A site that mixes exposed hydrocarbon with amides and positive charges poses a double problem: a binder must cover the nonpolar surface without stranding polar groups away from water. The target here, the Thoeris anti-defense 2-like domain-containing protein of Ligilactobacillus murinus, presented such a surface to an antibody Fv. All complexes were modelled, and every outcome was a prediction drawn from them rather than a measurement.

Target sequence: MNIQQATRGASLNIQLGMRRKFWRKDKLVLKPTNTQNCTEMYREGKILSSRWNPNAEDLTANDWEVCAINAEENV

Starting Fv: VH: QVQLKQSGPGLVQPSQSLSITCTVSGFSLYDYVVHWVRQSPGKGLEWLGLILFDELKLYSPAFISRLSISEDNSKSQVFFKMNSLQADDTAIYFCARGEVDYQKVSMDYWGQGTSVTVSS VL: DIVMTQSQKFMSTTVGDRVSITCKASQNVRNYLAWYQQKPGQSPKLLIYSASNRFTGVPDRFTGSGSGTDFTLTISNMQSEDLADYFCQQWYSPPRFTFGGGTKLEIK

Backbone model:
């Protein structure tokens, strides 16, 4: 998926997020929001930071996937 | 006006496959998720899975090994296929529309249901 | 799995009464709970979403309340067309959007 599709898919449920495929090893998951936190970053279901800033590779990537914010459940 | 129309009733023999088509109108399959739910006397209402823009598919763990959901956006159709049916799969099967925003609405409009009987 | 329990399978009522149907979640589902009405031979119809918000076209006599694990659907001034099955559903935890077993309203 591209980032637009992944963002919409992550919005289906409060416990869904999105990641680049190669982030699976690090158990990193993003949660896009319409709050002042913008896009939140999680590791193993725990918040690491808010206001994640993409680089150009992230914005144009096609390897985005929807997954659970909890690292135990892969989508 | 939002409508979901399902294919007609089915009689299915054990170990065969079930196929149901949900034809939608009044909204785009690109903009809304479609859920599948079944209702049986013994188990009540059970969520089966969902599809969004023919790429994102989530299945209930109880059905993931034998359930396939797909769509054709050009025809406004969602396809439900379940393999290896048994007698306890006898139920009414529904498609239902949902919002792509968890802060809005879950399953707002439902199809009429497809009655499926698996003869023993 | 989050188990949704509607402890009363049947409830007897009369037109004009106030009826309260309860639903209990085995885990905290915040306010991600919906109520559905189902009449015989029909598909479910959405009544309440996000625990307390009436869906479009739902009469004001239907009120949802509660959060966390304990939820109530209240029908004030019961009408004859309100005789139906009522189901709660959580949508907090995918891929297991689970439903309550239902409560059937009957005439006394």
């Amino acid at each position: 998926m591209n980032i637009q599709q992944a963002t919409r898919g992550a919005s289906l449920n409060i416990q869904l997020g999105m990641r680049r495929k190669f982030w699976r090893k690090d158990k990193l998951v993003l949660k896009p929001t319409n709050t002042q936190n913008c896009t939140e970053m999680y590791r193993e279901g725990k918040i690491l930071s808010s206001r994640w800033n993409p680089n150009a590779e992230d914005l144009t990537a096609n390897d985005w996937e929807v997954c659970a914010i909890n690292a135990e459940e892969n989508v | 006006q939002v409508q979901l129309k399902q294919s007609g009733p089915g009689l299915v023999q054990p170990s065969q496959s079930l196929s149901i088509t949900c034809t939608v109108s009044g909204f785009s399959l690109y903009d809304y998720v479609v859920h599948w739910v079944r209702q049986s006397p013994g188990k009540g209402l059970e969520w089966l899975g969902l599809i969004l823009f023919d790429e994102l598919k989530l299945y209930s763990p109880a059905f993931i090994s034998r359930l396939s959901i797909s769509e054709d956006n050009s025809k406004s159709q969602v396809f439900f296929k379940m393999n290896s049916l048994q007698a306890d799969d006898t139920a009414i099967y529904f498609c239902a529309r949902g919002e792509v925003d968890y802060q809005k609405v879950s399953m707002d409009y439902w199809g009429q249901g497809t009655s499926v009987t698996v003869s023993s | 799995d989050i188990v949704m329990t509607q402890s009363q399978k049947f409830m007897s009522t009369t037109v004009g009464d106030r009826v309260s149907i309860t639903c209990k979640a085995s885990q905290n589902v915040r306010n991600y709970l919906a109520w559905y009405q189902q009449k015989p031979g029909q598909s479910p119809k959405l009544l309440i979403y996000s625990a307390s918000n009436r869906f479009t076209g739902v009469p004001d006599r239907f009120t949802g309340s509660g959060s966390g694990t304990d939820f109530t659907l209240t029908i004030s001034n019961m009408q004859s067309e309100d005789l139906a099955d009522y189901f709660c559903q959580q949508w907090y935890s995918p891929p297991r959007f689970t439903f309550g077993g239902g409560t059937k309203l009957e005439i006394k």

Numbering is sequential along each chain. Binder residues are labelled heavy or light, and unlabelled residues belong to the target. Each variant was built on and compared with the reference, the best design up to that point.

## Variant 1

With heavy Phe53Pro/Leu56Ile, the modelled interface deteriorated. In CDR-H2, heavy Phe53 had rested against Gln5 and Arg8 on the target's helix, and heavy Leu56 against Gly9, Leu12 and Val66. The variant could not be placed reliably, and the effects of the two changes could not be separated.

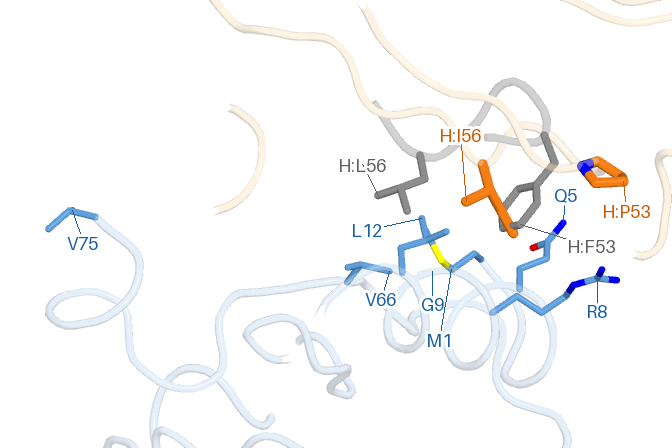
Heavy Phe53Pro/Leu56Ile near Gln5, Arg8, Leu12 and Val66, with old side chains gray, new ones orange and target residues blue. Throughout, dashed lines are the polar contacts of just the one model drawn; the discussion ignores those that don't recur across predictions.

## Variant 2

Heavy Tyr102Gly/light Pro94Ala left the modelled interface about level. In CDR-H3, glycine kept the backbone hydrogen bond with Ser11 but lost the ring's packing against Ser11, Asn13, Ile14 and Lys31. In CDR-L3, alanine retained Asn13 while releasing Gln15 and Leu16. The lost packing apparently contributed little overall.

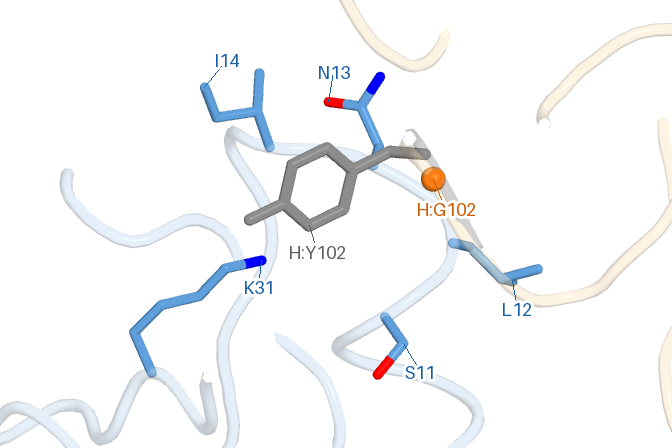
Heavy Tyr102Gly beside Ser11, Asn13, Ile14 and Lys31.

## Variant 3

Heavy Leu52Ser caused the modelled interface to deteriorate. This CDR-H2 leucine had lain against Leu12, for which a small polar side chain was probably a poor partner. No dependable binding arrangement emerged.

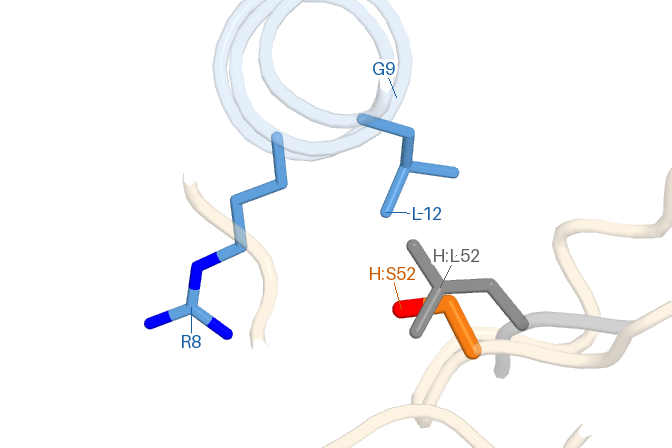
Heavy Leu52Ser near Arg8, Gly9 and Leu12.

## Variant 4

After heavy Leu52Ala, the modelled interface also deteriorated, and placement was again uncertain. Because alanine is nonpolar, lost bulk beside Leu12 seemed a likelier common cause than serine's polarity.

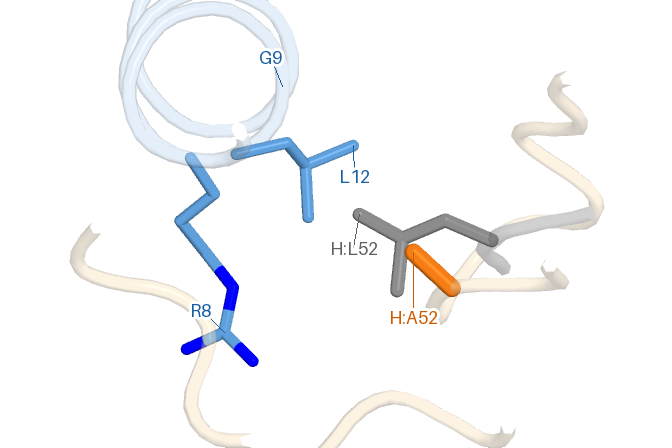
Heavy Leu52Ala near Arg8, Gly9 and Leu12.

## Variant 5

Heavy Leu58Met/light Ser93Asn made no appreciable difference. Both positions were peripheral: heavy 58 grazed Leu16 before and after, while light 93 went from brushing Asn13 and Gln15 to brushing only Gln15.

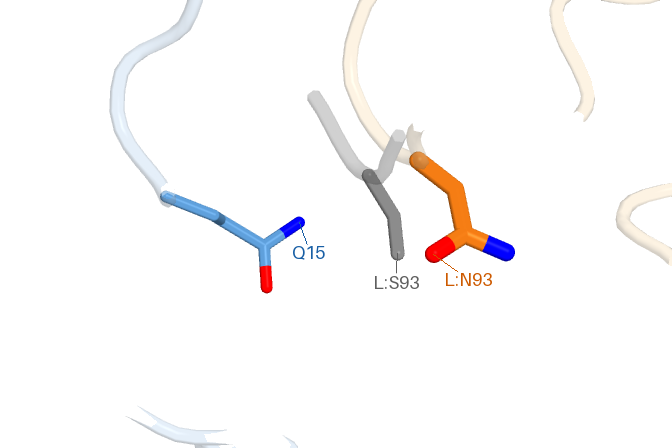
Light Ser93Asn beside Gln15.

## Variant 6

With heavy Leu52Ile, the modelled interface held steady. Isoleucine made no lasting target contact, but heavy Val100 gained a backbone hydrogen bond with Leu12 and heavy Asp31 a salt bridge with Arg8, possibly compensating.

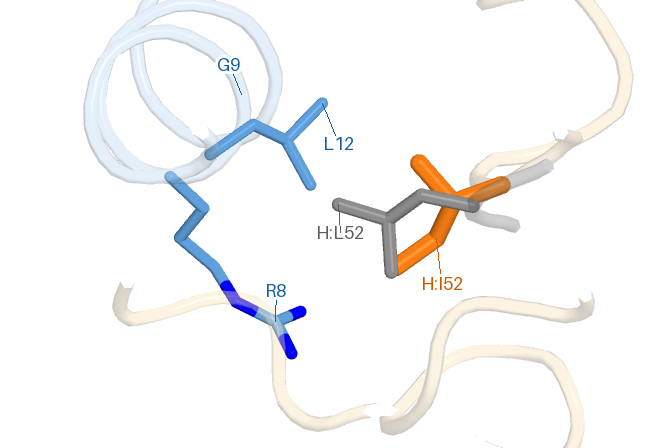
Heavy Leu52Ile near Arg8, Gly9 and Leu12.

## Variant 7

Heavy Leu52Phe neither improved nor worsened the modelled interface. The ring reached Arg8 and Gly9 as well as Leu12, but heavy Phe53 lost Gln5 and heavy Val100 lost Arg8, suggesting that packing was merely redistributed.

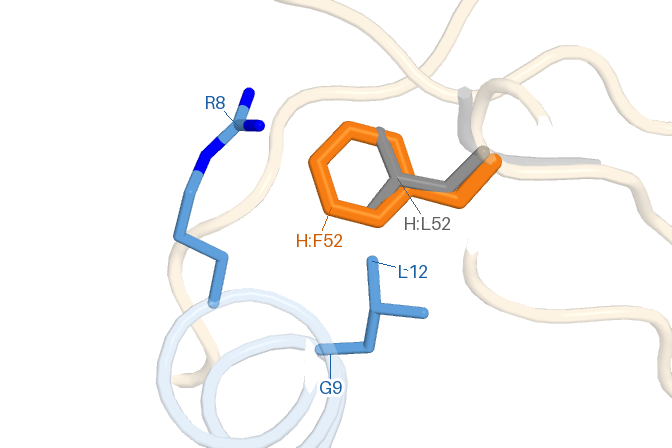
Heavy Leu52Phe near Arg8, Gly9 and Leu12.

## Variant 8

Heavy Phe53Lys left the modelled interface much as it was. Lysine did not reproduce the ring's contacts with Gln5 and Arg8, which were taken up by heavy Glu55 and heavy Leu52, respectively. The ring thus appeared dispensable. The starting design remained the reference.

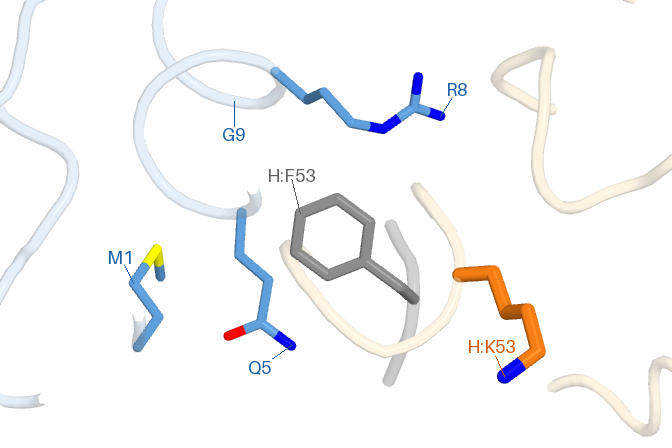
Heavy Phe53Lys near Met1, Gln5 and Arg8.

## Variant 9

Heavy Val100Ile/Tyr102Glu improved the modelled interface and became the reference. Isoleucine covered Arg8 and Leu12 as valine had, with an extra carbon. Glutamate preserved the Ser11 backbone bond and the packing against Asn13 and Ile14, and formed a salt bridge with Lys31, which tyrosine had only leaned against. Charge pairing and fuller nonpolar contact were both plausible contributors, but neither change was tested alone.

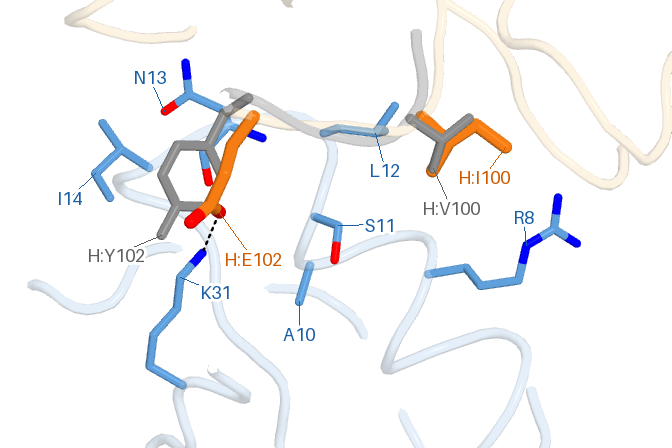
Heavy Val100Ile/Tyr102Glu among Arg8, Ser11, Leu12, Ile14 and Lys31.

## Variant 10

With light Pro95Arg, the modelled interface improved, and the change was carried forward. This CDR-L3 proline had made no consistent contact, and arginine only skimmed Asn74, so direct contacts did not explain the gain. Elsewhere, heavy Leu52 and heavy Glu55 took over helix contacts from heavy Phe53. Removing proline's backbone constraint may have let the Fv settle differently.

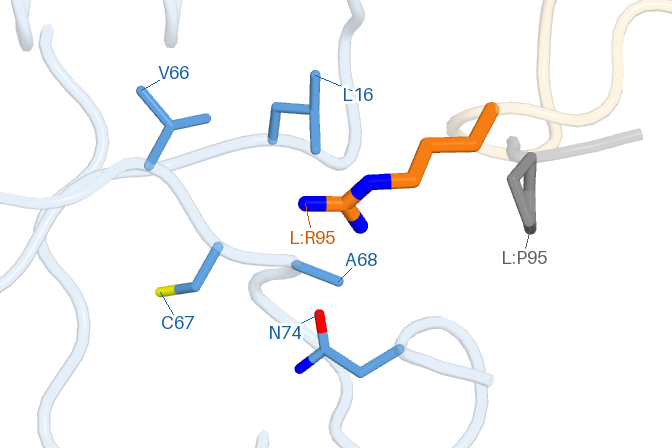
Light Pro95Arg near Leu16, Val66 and Asn74.

## Variant 11

Heavy Leu52Val produced no clear change. Leucine had packed against Arg8 and Leu12, whereas valine scarcely reached Leu12. Heavy Phe53 returned to Gln5 and Arg8, perhaps offsetting the loss.

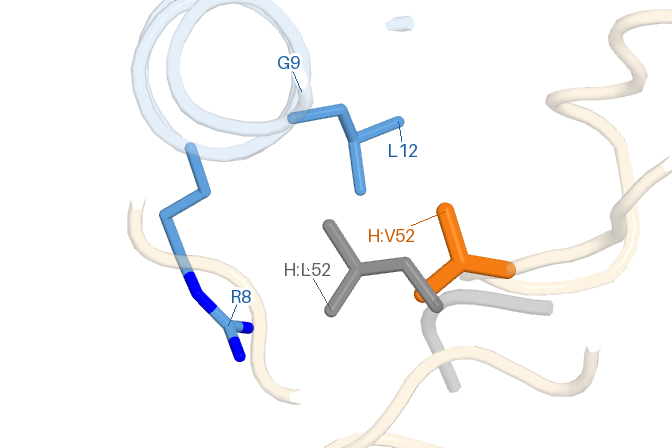
Heavy Leu52Val near Arg8, Gly9 and Leu12.

## Variant 12

Light Phe97Tyr improved the modelled interface and joined the reference. The CDR-L3 phenylalanine had made only glancing contact with Asn13; tyrosine hydrogen-bonded to it, and light Pro94 gained packing there too. The added hydroxyl probably gave this polar loop residue a partner that a bare ring could not supply.

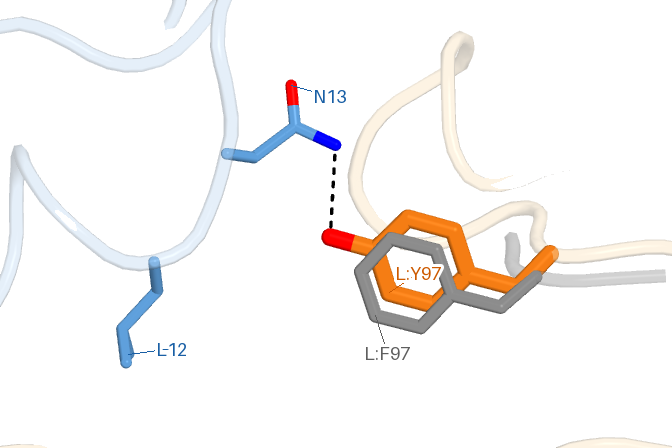
Light Phe97Tyr beside Leu12 and Asn13.

## Variant 13

When heavy Leu52Phe was made in this reference, the modelled interface deteriorated. Leucine now contacted only Arg8, and the ring added Gly9 and Leu12, but light Pro94 lost its packing against Asn13. Since the same change had been neutral earlier, tolerance for the ring seemed to depend on the rest of the interface.

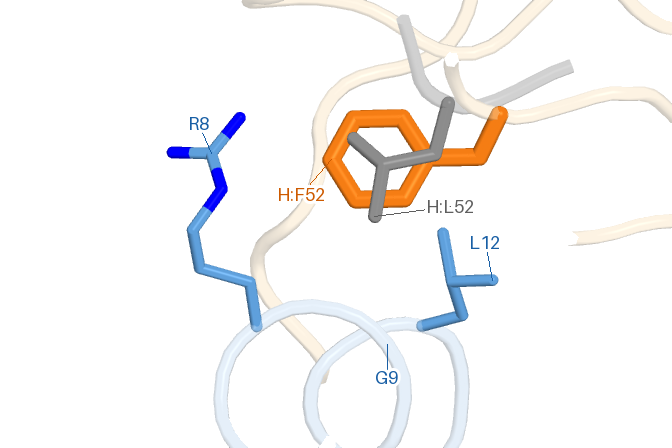
Heavy Leu52Phe alongside Arg8, Gly9 and Leu12.

## Variant 14

Under heavy Val105Asn/light Pro94Ala, the modelled interface deteriorated. In CDR-H3, asparagine hydrogen-bonded to the backbone of Leu12, a residue valine had only brushed. Alanine kept Asn13 and Leu16 and traded packing against Gln15 for a backbone hydrogen bond. However, the light Tyr97 bond to Asn13 and the heavy Leu50 contact with Leu12 disappeared, which may have outweighed the new bonds.

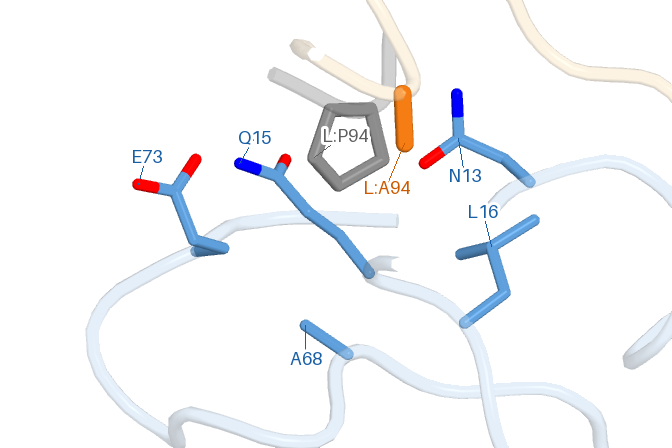
Light Pro94Ala near Asn13, Gln15 and Leu16.

## Variant 15

Heavy Leu56Met made the modelled interface deteriorate. Methionine kept leucine's contacts with Gly9 and Val66 and extended to Leu12, while heavy Leu50 lost its hold there. The longer, more flexible side chain may have displaced a better-fitting neighbour.

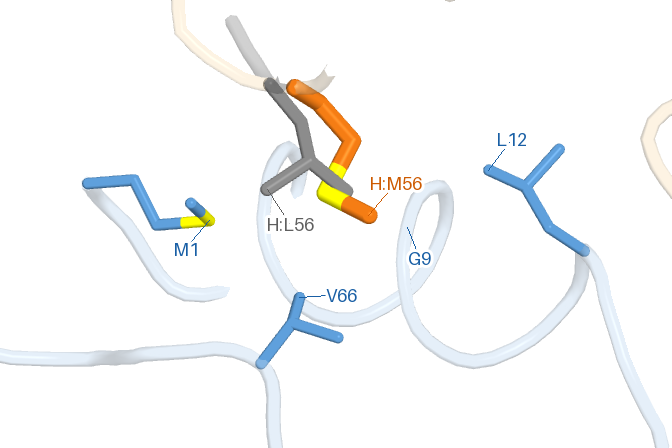
Heavy Leu56Met near Gly9, Leu12 and Val66.

## Variant 16

Following heavy Glu99Asp, the modelled interface deteriorated. Either acid at this CDR-H3 position lay just within reach of Leu12. Arg8 lost heavy Leu52 but gained heavy Phe53 and a salt bridge with heavy Asp31, so the contacts offered no clear explanation.

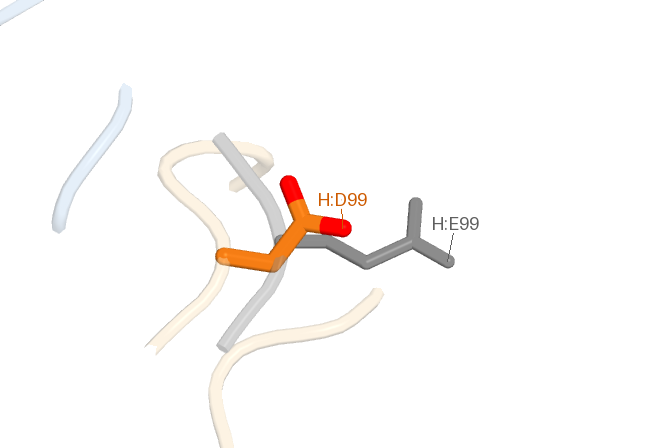
Heavy Glu99Asp, with no target residue near enough to be drawn.

## Variant 17

Heavy Ile100Val/light Arg95Pro restored two starting residues, and the modelled interface deteriorated sharply. Valine still met Arg8 and Leu12, while proline gave up arginine's faint contacts with Asn74 and Val75. Heavy Leu52 also left Arg8, and light Tyr97 lost its bond to Asn13. One or both of the replaced residues may therefore have helped position other contacts.

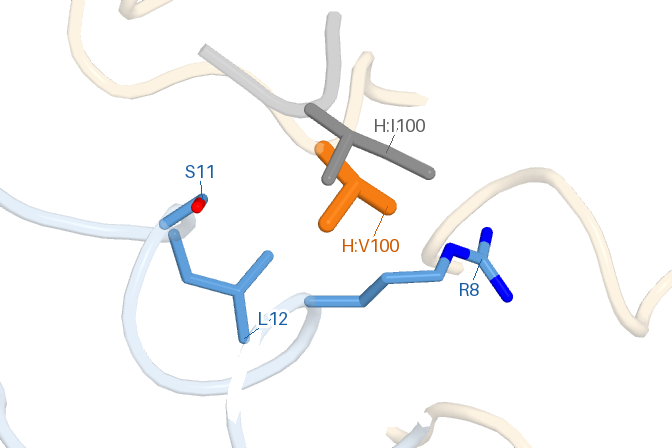
Heavy Ile100Val beside Arg8, Ser11 and Leu12.

## What the predictions favored

The best design was variant 12, carrying heavy Val100Ile/Tyr102Glu and light Pro95Arg/Phe97Tyr. Its modelled interface improved greatly over the start and was predicted with moderate confidence.

Final Fv: VH: QVQLKQSGPGLVQPSQSLSITCTVSGFSLYDYVVHWVRQSPGKGLEWLGLILFDELKLYSPAFISRLSISEDNSKSQVFFKMNSLQADDTAIYFCARGEIDEQKVSMDYWGQGTSVTVSS VL: DIVMTQSQKFMSTTVGDRVSITCKASQNVRNYLAWYQQKPGQSPKLLIYSASNRFTGVPDRFTGSGSGTDFTLTISNMQSEDLADYFCQQWYSPRRYTFGGGTKLEIK

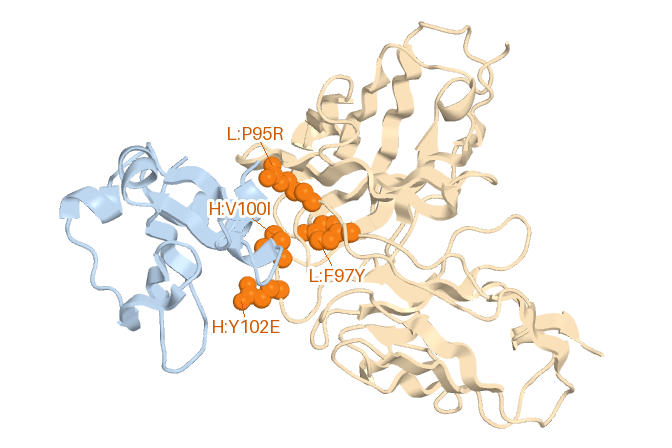
The final complex, with the target pale blue, the binder pale orange and side chains that differ from the start as orange spheres.

Along the target's helix, the predictions favored aliphatic cover: heavy Val33, heavy Leu50 and heavy Ile100 around Leu12, heavy Leu52 against Arg8, and heavy Leu56 over Gly9 and nearby Val66. Polar partners bordered this patch, with heavy Glu55 pairing with Arg8 and heavy Tyr30 hydrogen-bonding to Gln4 and Arg8.

At the adjoining loop, they favored tyrosine at light 97 for Asn13 and, alongside heavy Ile100, an acid at heavy 102 for Lys31. Light Trp91 and light Tyr92 supplied backbone hydrogen bonds, light Tyr32 and light Tyr92 covered Ile14, and light Pro94 lay against Asn13, Gln15 and Leu16. Arginine was preferred to proline at light 95 despite little direct contact.

The predictions disfavored serine or alanine at heavy 52, phenylalanine there in the final background, methionine at heavy 56 and aspartate at heavy 99. Added contacts tended not to help when they cost existing ones around Leu12 and Asn13.